The target, a cobalamin-dependent protein from an unclassified Burkholderia: MWLATKNRAELLSKRIGRKPRILIAKLGQDGHDRGAAVVASAGYDVVRMPLFQQPASVAAAAEAADVDLVGISSLSGAHLELVDAVLRELVARGSTIPVVLGGVVPERHAEQLRNRGVAATFGLGVPLVVDTLCSCVEKMYDGALASAPI

The starting design, a 92-residue minibinder: MEFTPEELAAFEQVYALLREMLRRGATAEEFFRVLATNPEVELTLRQGLRVVNRIARFELVERLGRRPTNREVEEEAWRILKERERAARRAA

The site centred on the target's helix from Asp84 to Arg93 and the following loop, Gly94 to Pro98. Around these lay Asn115 to Gly117, a stretch from Met140 to Ala144, and an acidic patch of Glu63, Asp66 and Asp68. The binder laid its third helix across this surface, flanked by its second and fourth. All structures, and all verdicts on binding, were computed rather than measured.

## Trial 1: F58A+E59R

In the binder's third helix, Phe58 lay against target Gly143 and Ala144, while Glu59 had no lasting partner. The variant showed much poorer predicted binding and could not be placed reliably. It had lost a ring and reversed a charge, but the contacts did not establish a cause.

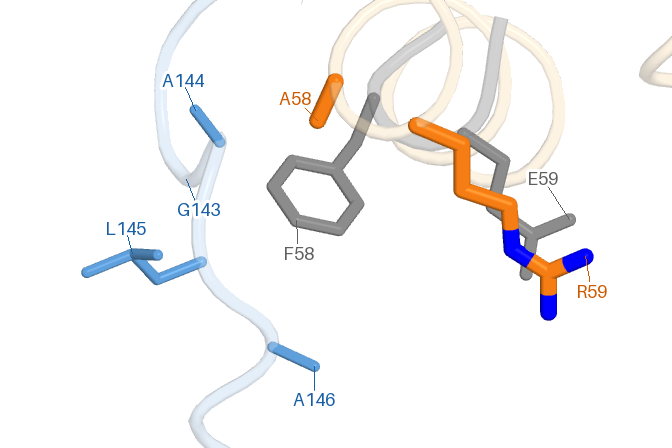
F58A+E59R overlaid on the parent pose near target Gly143 and Ala144, with old side chains gray, new ones orange and target residues blue. Dashes in these pictures mark polar contacts in a single prediction; the text counts only contacts that most of the models share.

## Trial 2: R33K+R84S

Binder Arg33, in the second helix, grazed target Ala92, and binder Arg84, in the fourth, made no regular contact. Predicted binding deteriorated sharply, leaving no dependable pose. Such marginal contacts did not explain the loss.

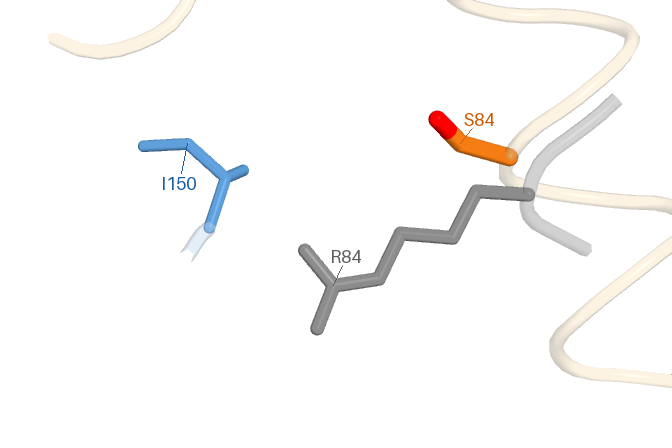
R84S overlaid on the parent pose, with target Ile150.

## Trial 3: F32L+L43G+R50D

The binder's Phe32 covered target Ala92 and Gly94, and its Leu43 met target Asn115. Its Arg50 rested on target Thr96 and hydrogen-bonded to the Gly117 backbone. The modelled complex appeared far less stable than the parent's and had no clear geometry. Aspartate cannot donate arginine's hydrogen bond, which may have contributed, though the edits were not separated.

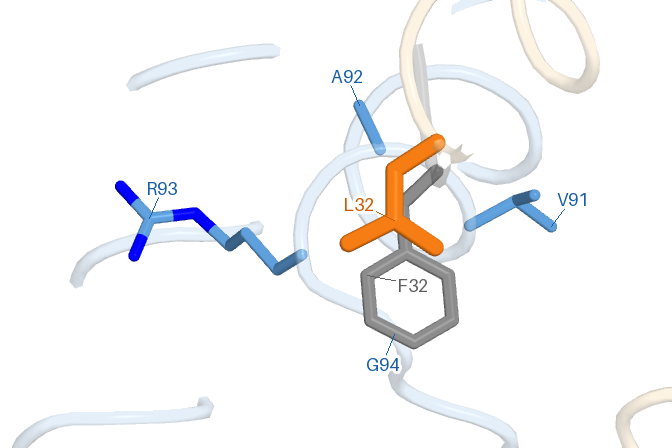
F32L overlaid on the parent pose, with target Val91 to Gly94.

## Trial 4: F32L+F58A+E59R

These edits replaced the binder's rings over target Ala92 and Ala144, along with its non-contacting Glu59. The variant showed far poorer predicted binding and no trustworthy pose. Since F58A+E59R had already done that, little could be learned about F32L.

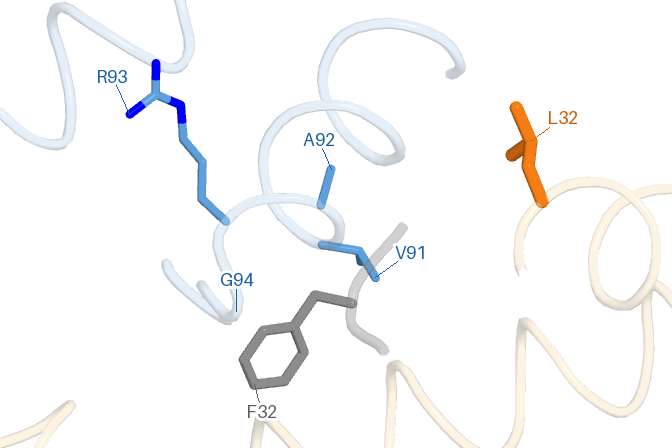
F32L overlaid on the parent pose, beside target Ala92 and Gly94.

## Trial 5: E2D+I55V+R57G

Binder Glu2 and Ile55 had no regular partners, whereas binder Arg57 lay on target Met140 and Tyr141 and hydrogen-bonded to the Met140 backbone. Binding was predicted to deteriorate greatly, with no settled placement. R57G was the natural suspect, since glycine removes those contacts and tends to loosen a helix.

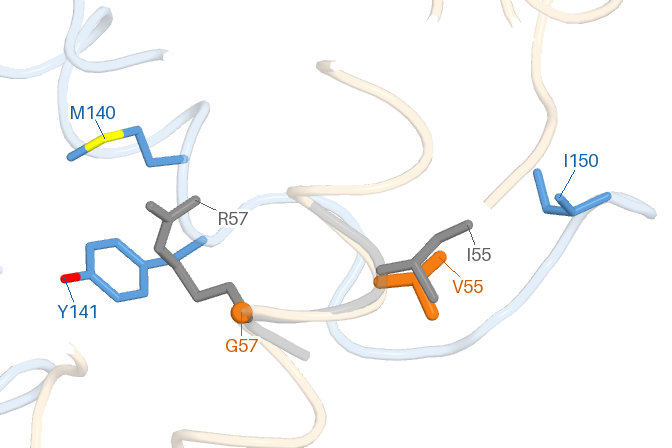
R57G and I55V overlaid on the parent pose, with target Met140, Tyr141 and Ile150.

## Trial 6: R50D+E59R

Binder Arg50 reached target Thr96 and Gly117, while binder Glu59 stayed clear of the interface. Carrying these edits, the modelled complex appeared much less stable, its arrangement uncertain. This second loss with R50D suggested that a short acid suits the position poorly, although E59R had also appeared in earlier losses.

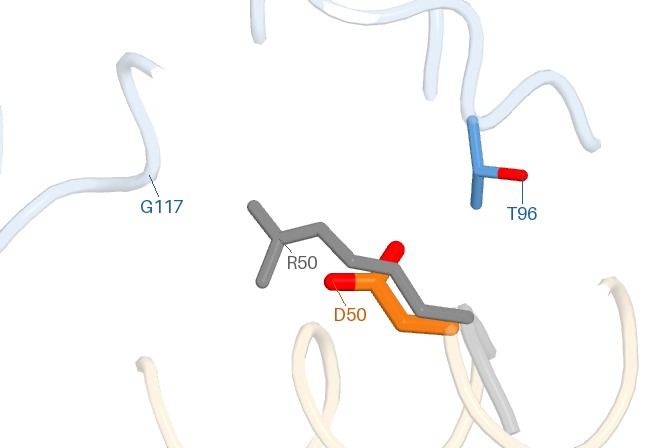
R50D overlaid on the parent pose, with target Thr96 and Gly117.

## Trial 7: M1Y+R46E

The binder's terminal Met1 touched target Gly143. Its Arg46, in the third helix, paired with target Asp84, lay across Leu87 and Val91 near Arg88, and hydrogen-bonded to the Arg116 backbone. The variant showed much weaker predicted binding and no credible pose. Glutamate would face target Asp84 with the same charge and could not donate that hydrogen bond, a plausible but unisolated cause.

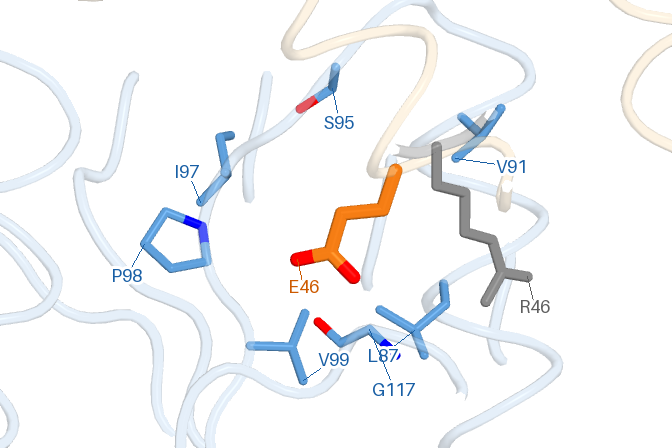
R46E overlaid on the parent pose, with target Leu87, Val91, Ile97 and Gly117.

## Trial 8: F32L+E85A

Binder Phe32 covered target Ala92 and Gly94, and binder Glu85 made no lasting contact. Predicted binding deteriorated steeply, and the binder's position was unresolved. With the other edit off the interface, suspicion fell on F32L: a branched leucine may cover this small-residue surface less well than a flat ring.

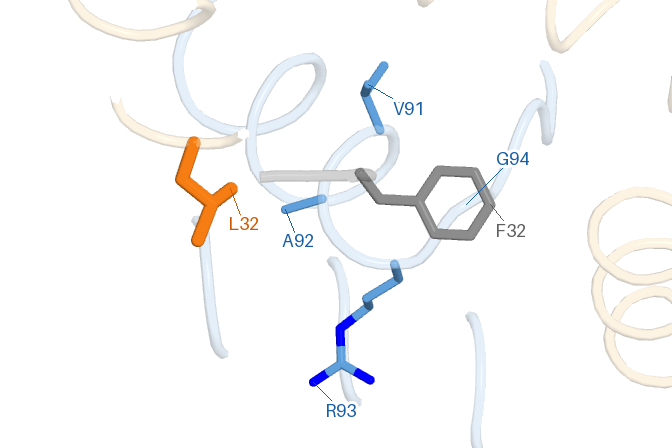
F32L overlaid on the parent pose, near target Ala92, Arg93 and Gly94.

## Trial 9: V41K+E42L

Binder Val41, in a loop, had no regular partner. Binder Glu42, at the start of the third helix, formed a salt bridge with target Arg88 but also sat near Asp84. The modelled complex appeared more stable than the parent's, and the variant became the parent sequence.

Lys41 remained free, while Leu42 leaned on target Arg88. Elsewhere, binder Leu35 reached target Val91, binder Arg54 reached target Asp142, and binder Arg46 exchanged its backbone partner from target Arg116 to Ile97. Nonpolar contact without repulsion from Asp84 may have outweighed the salt bridge, though V41K could have contributed.

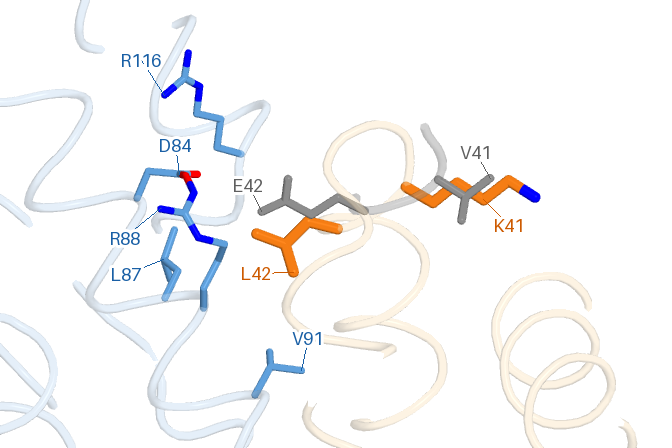
E42L and V41K, with target Asp84, Leu87, Arg88 and Val91.

## Trial 10: R57E+F58R

Binder Arg57 hydrogen-bonded to the target's Met140 backbone and lay on Tyr141 and Ala144, while binder Phe58 met target Gly143 and Ala144. The variant showed poorer predicted binding. Glu57 only brushed target Tyr141, Arg58 found no partner, and binder Arg54 left target Asp142. This edge had apparently loosened, consistent with a need for arginine's reach at 57.

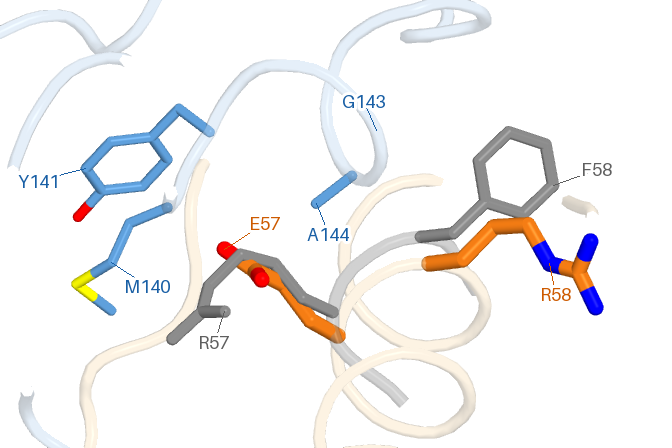
R57E+F58R, with target Met140, Tyr141, Gly143 and Ala144.

## Trial 11: F32Y+F58A

The binder's Phe32 sat on target Ala92 and Gly94, and its Phe58 on target Gly143 and Ala144. Predicted binding persisted about unchanged, so the parent sequence was kept. Tyr32 preserved the ring's contacts and added target Arg93, while Ala58 still touched target Ala144. The ring at 58 thus seemed dispensable here, unless tyrosine offset its loss.

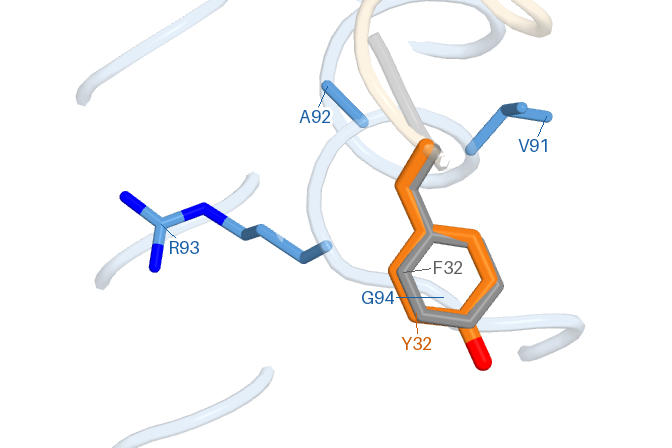
F32Y, with target Val91 to Gly94.

## Trial 12: E2R+N53W+R54W

Binder Glu2 had no partner. In the third helix, binder Asn53 hydrogen-bonded to target Thr96 and the Gly94 backbone, and binder Arg54 held target Asp142 through a salt bridge and a backbone hydrogen bond. The modelled complex appeared far less stable.

Arg2 grazed target Leu145. Trp53 kept the bond to target Gly94 but merely rested on Thr96, and Trp54 moved to target Lys139, Met140 and Leu145. Binder Arg57 also lost its backbone bond. The bulky rings probably could not repay the polar interactions they displaced.

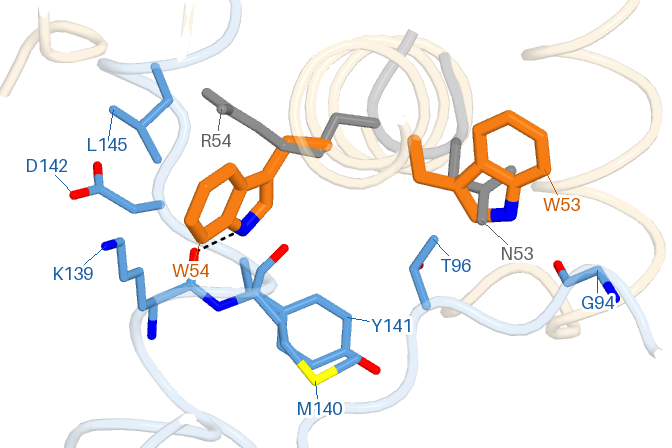
N53W and R54W, with target Gly94, Thr96, Lys139 to Asp142, and Leu145.

## Trial 13: F58W+R67Q

Binder Phe58 contacted target Gly143 and Ala144. Binder Arg67, in the loop before the fourth helix, paired with target Asp66 and lay against Ile16, Tyr141 and the like-charged Arg18. The variant showed much poorer predicted binding and no reliable placement. Tryptophan may have crowded its site, but the edits could not be disentangled.

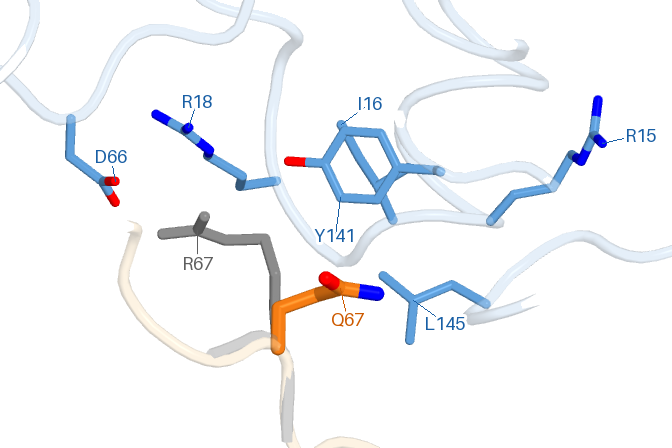
R67Q overlaid on the parent pose, with target Ile16, Arg18, Asp66 and Tyr141.

## Trial 14: F11Y+E59R+E74A

Binder Phe11, in the first helix, and Glu59 made no lasting contacts. Binder Glu74, in the fourth helix, touched target Gly94 and Ser95 close to the acidic Glu63. Binding was predicted to improve, and the variant became the parent sequence.

Tyr11 and Arg59 stayed off the interface, and Ala74 still touched target Gly94. New backbone hydrogen bonds linked binder Asn38, Arg46 and Arg67 to target Arg88, Thr96 and Asp66, respectively. Relief of repulsion from Glu63 was the simplest explanation, although no edit was isolated. E59R was evidently tolerable in this setting.

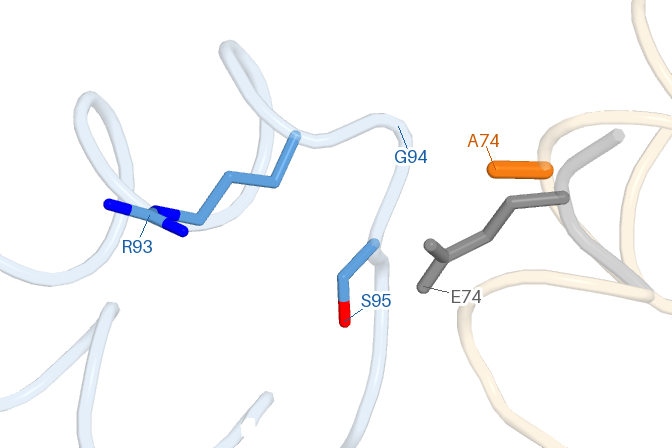
E74A, with target Arg93, Gly94 and Ser95.

## Trial 15: R46Q+R67Q

Binder Arg46 now lay on target Leu87, Val91 and Thr96 and hydrogen-bonded to the backbones of Thr96, Ile97 and Gly117. Binder Arg67 engaged target Asp66, Asp68 and Tyr141, beside Ile16 and Arg18. The modelled complex appeared about as stable as the parent's, and the edits were not kept.

Gln46 retained only target Val91, and Gln67 touched target Ile16 and Tyr141. The contacts did not explain this tolerance, but neither arginine seemed essential here. In hindsight, that pointed toward the acid in R46E and the tryptophan in F58W+R67Q.

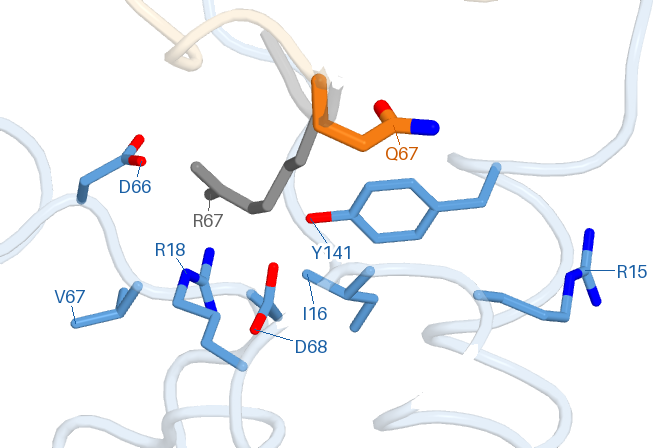
R67Q, with target Ile16, Arg18, Asp66, Asp68 and Tyr141.

## Trial 16: L35M+P39I

Binder Leu35, in the second helix, brushed target Val91, and binder Pro39, in the next loop, brushed target Arg88. The variant showed far weaker predicted binding and no convincing pose. Those slight contacts offered no explanation, though losing proline may have altered the loop.

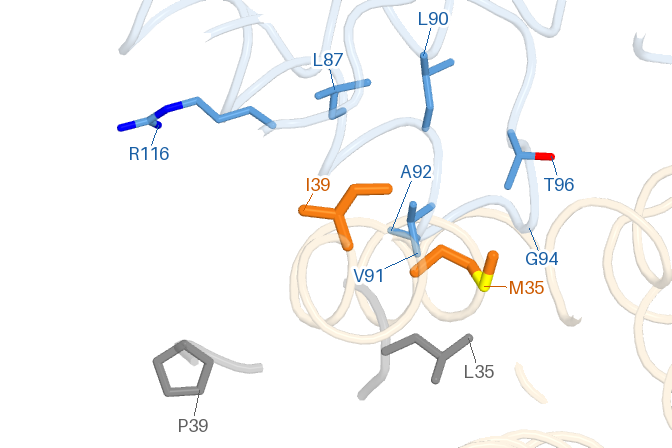
L35M+P39I overlaid on the parent pose, with target Leu87, Leu90, Val91 and Ala92.

## Trial 17: V34E+L43G

Binder Val34 had no regular partner, and binder Leu43 lay against target Asn115 and Arg116. Predicted binding persisted essentially unchanged, and the parent sequence stood. Glu34 remained free and Gly43 only grazed target Arg116. Binder Leu42 gained target Leu87 and Val91, perhaps compensating, while backbone bonds to target Arg88 disappeared.

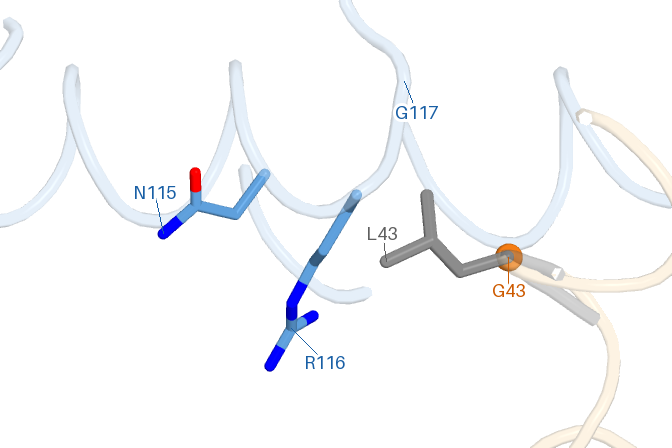
L43G, with target Asn115, Arg116 and Gly117.

## What the target wants

The best design came from trial 14 and carried F11Y+V41K+E42L+E59R+E74A. It was predicted to bind far better than the starting design, with a confidently modelled interface.

Its sequence: MEFTPEELAAYEQVYALLREMLRRGATAEEFFRVLATNPEKLLTLRQGLRVVNRIARFRLVERLGRRPTNREVAEEAWRILKERERAARRAA

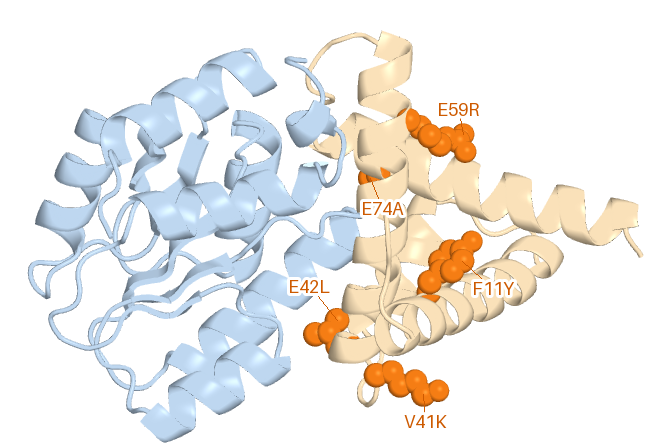
The final complex, with the target pale blue, the binder pale orange and side chains changed from the start as orange spheres.

The predictions favored uncharged side chains near the target's acids: leucine at binder position 42, against target Arg88 beside Asp84, and alanine at 74, near target Glu63. They also favored an aromatic ring at binder position 32 over target Ala92 and Gly94, and keeping binder Asn53, Arg50, Arg54 and Arg57 along target Thr96 and Met140 to Asp142. Binder Ala36 on the target's helix and binder Asn70 at target Asp66 supported the interface but were never varied.

Binder positions 46 and 67 accepted glutamine, 43 glycine and 58 alanine, at least in some combinations. The predictions argued against acids at 46, 50 and 57, glycine at 57, leucine at 32, tryptophan at 53, 54 and 58, and changing Leu35 and Pro39 together. Because every trial combined edits, each preference remains an inference.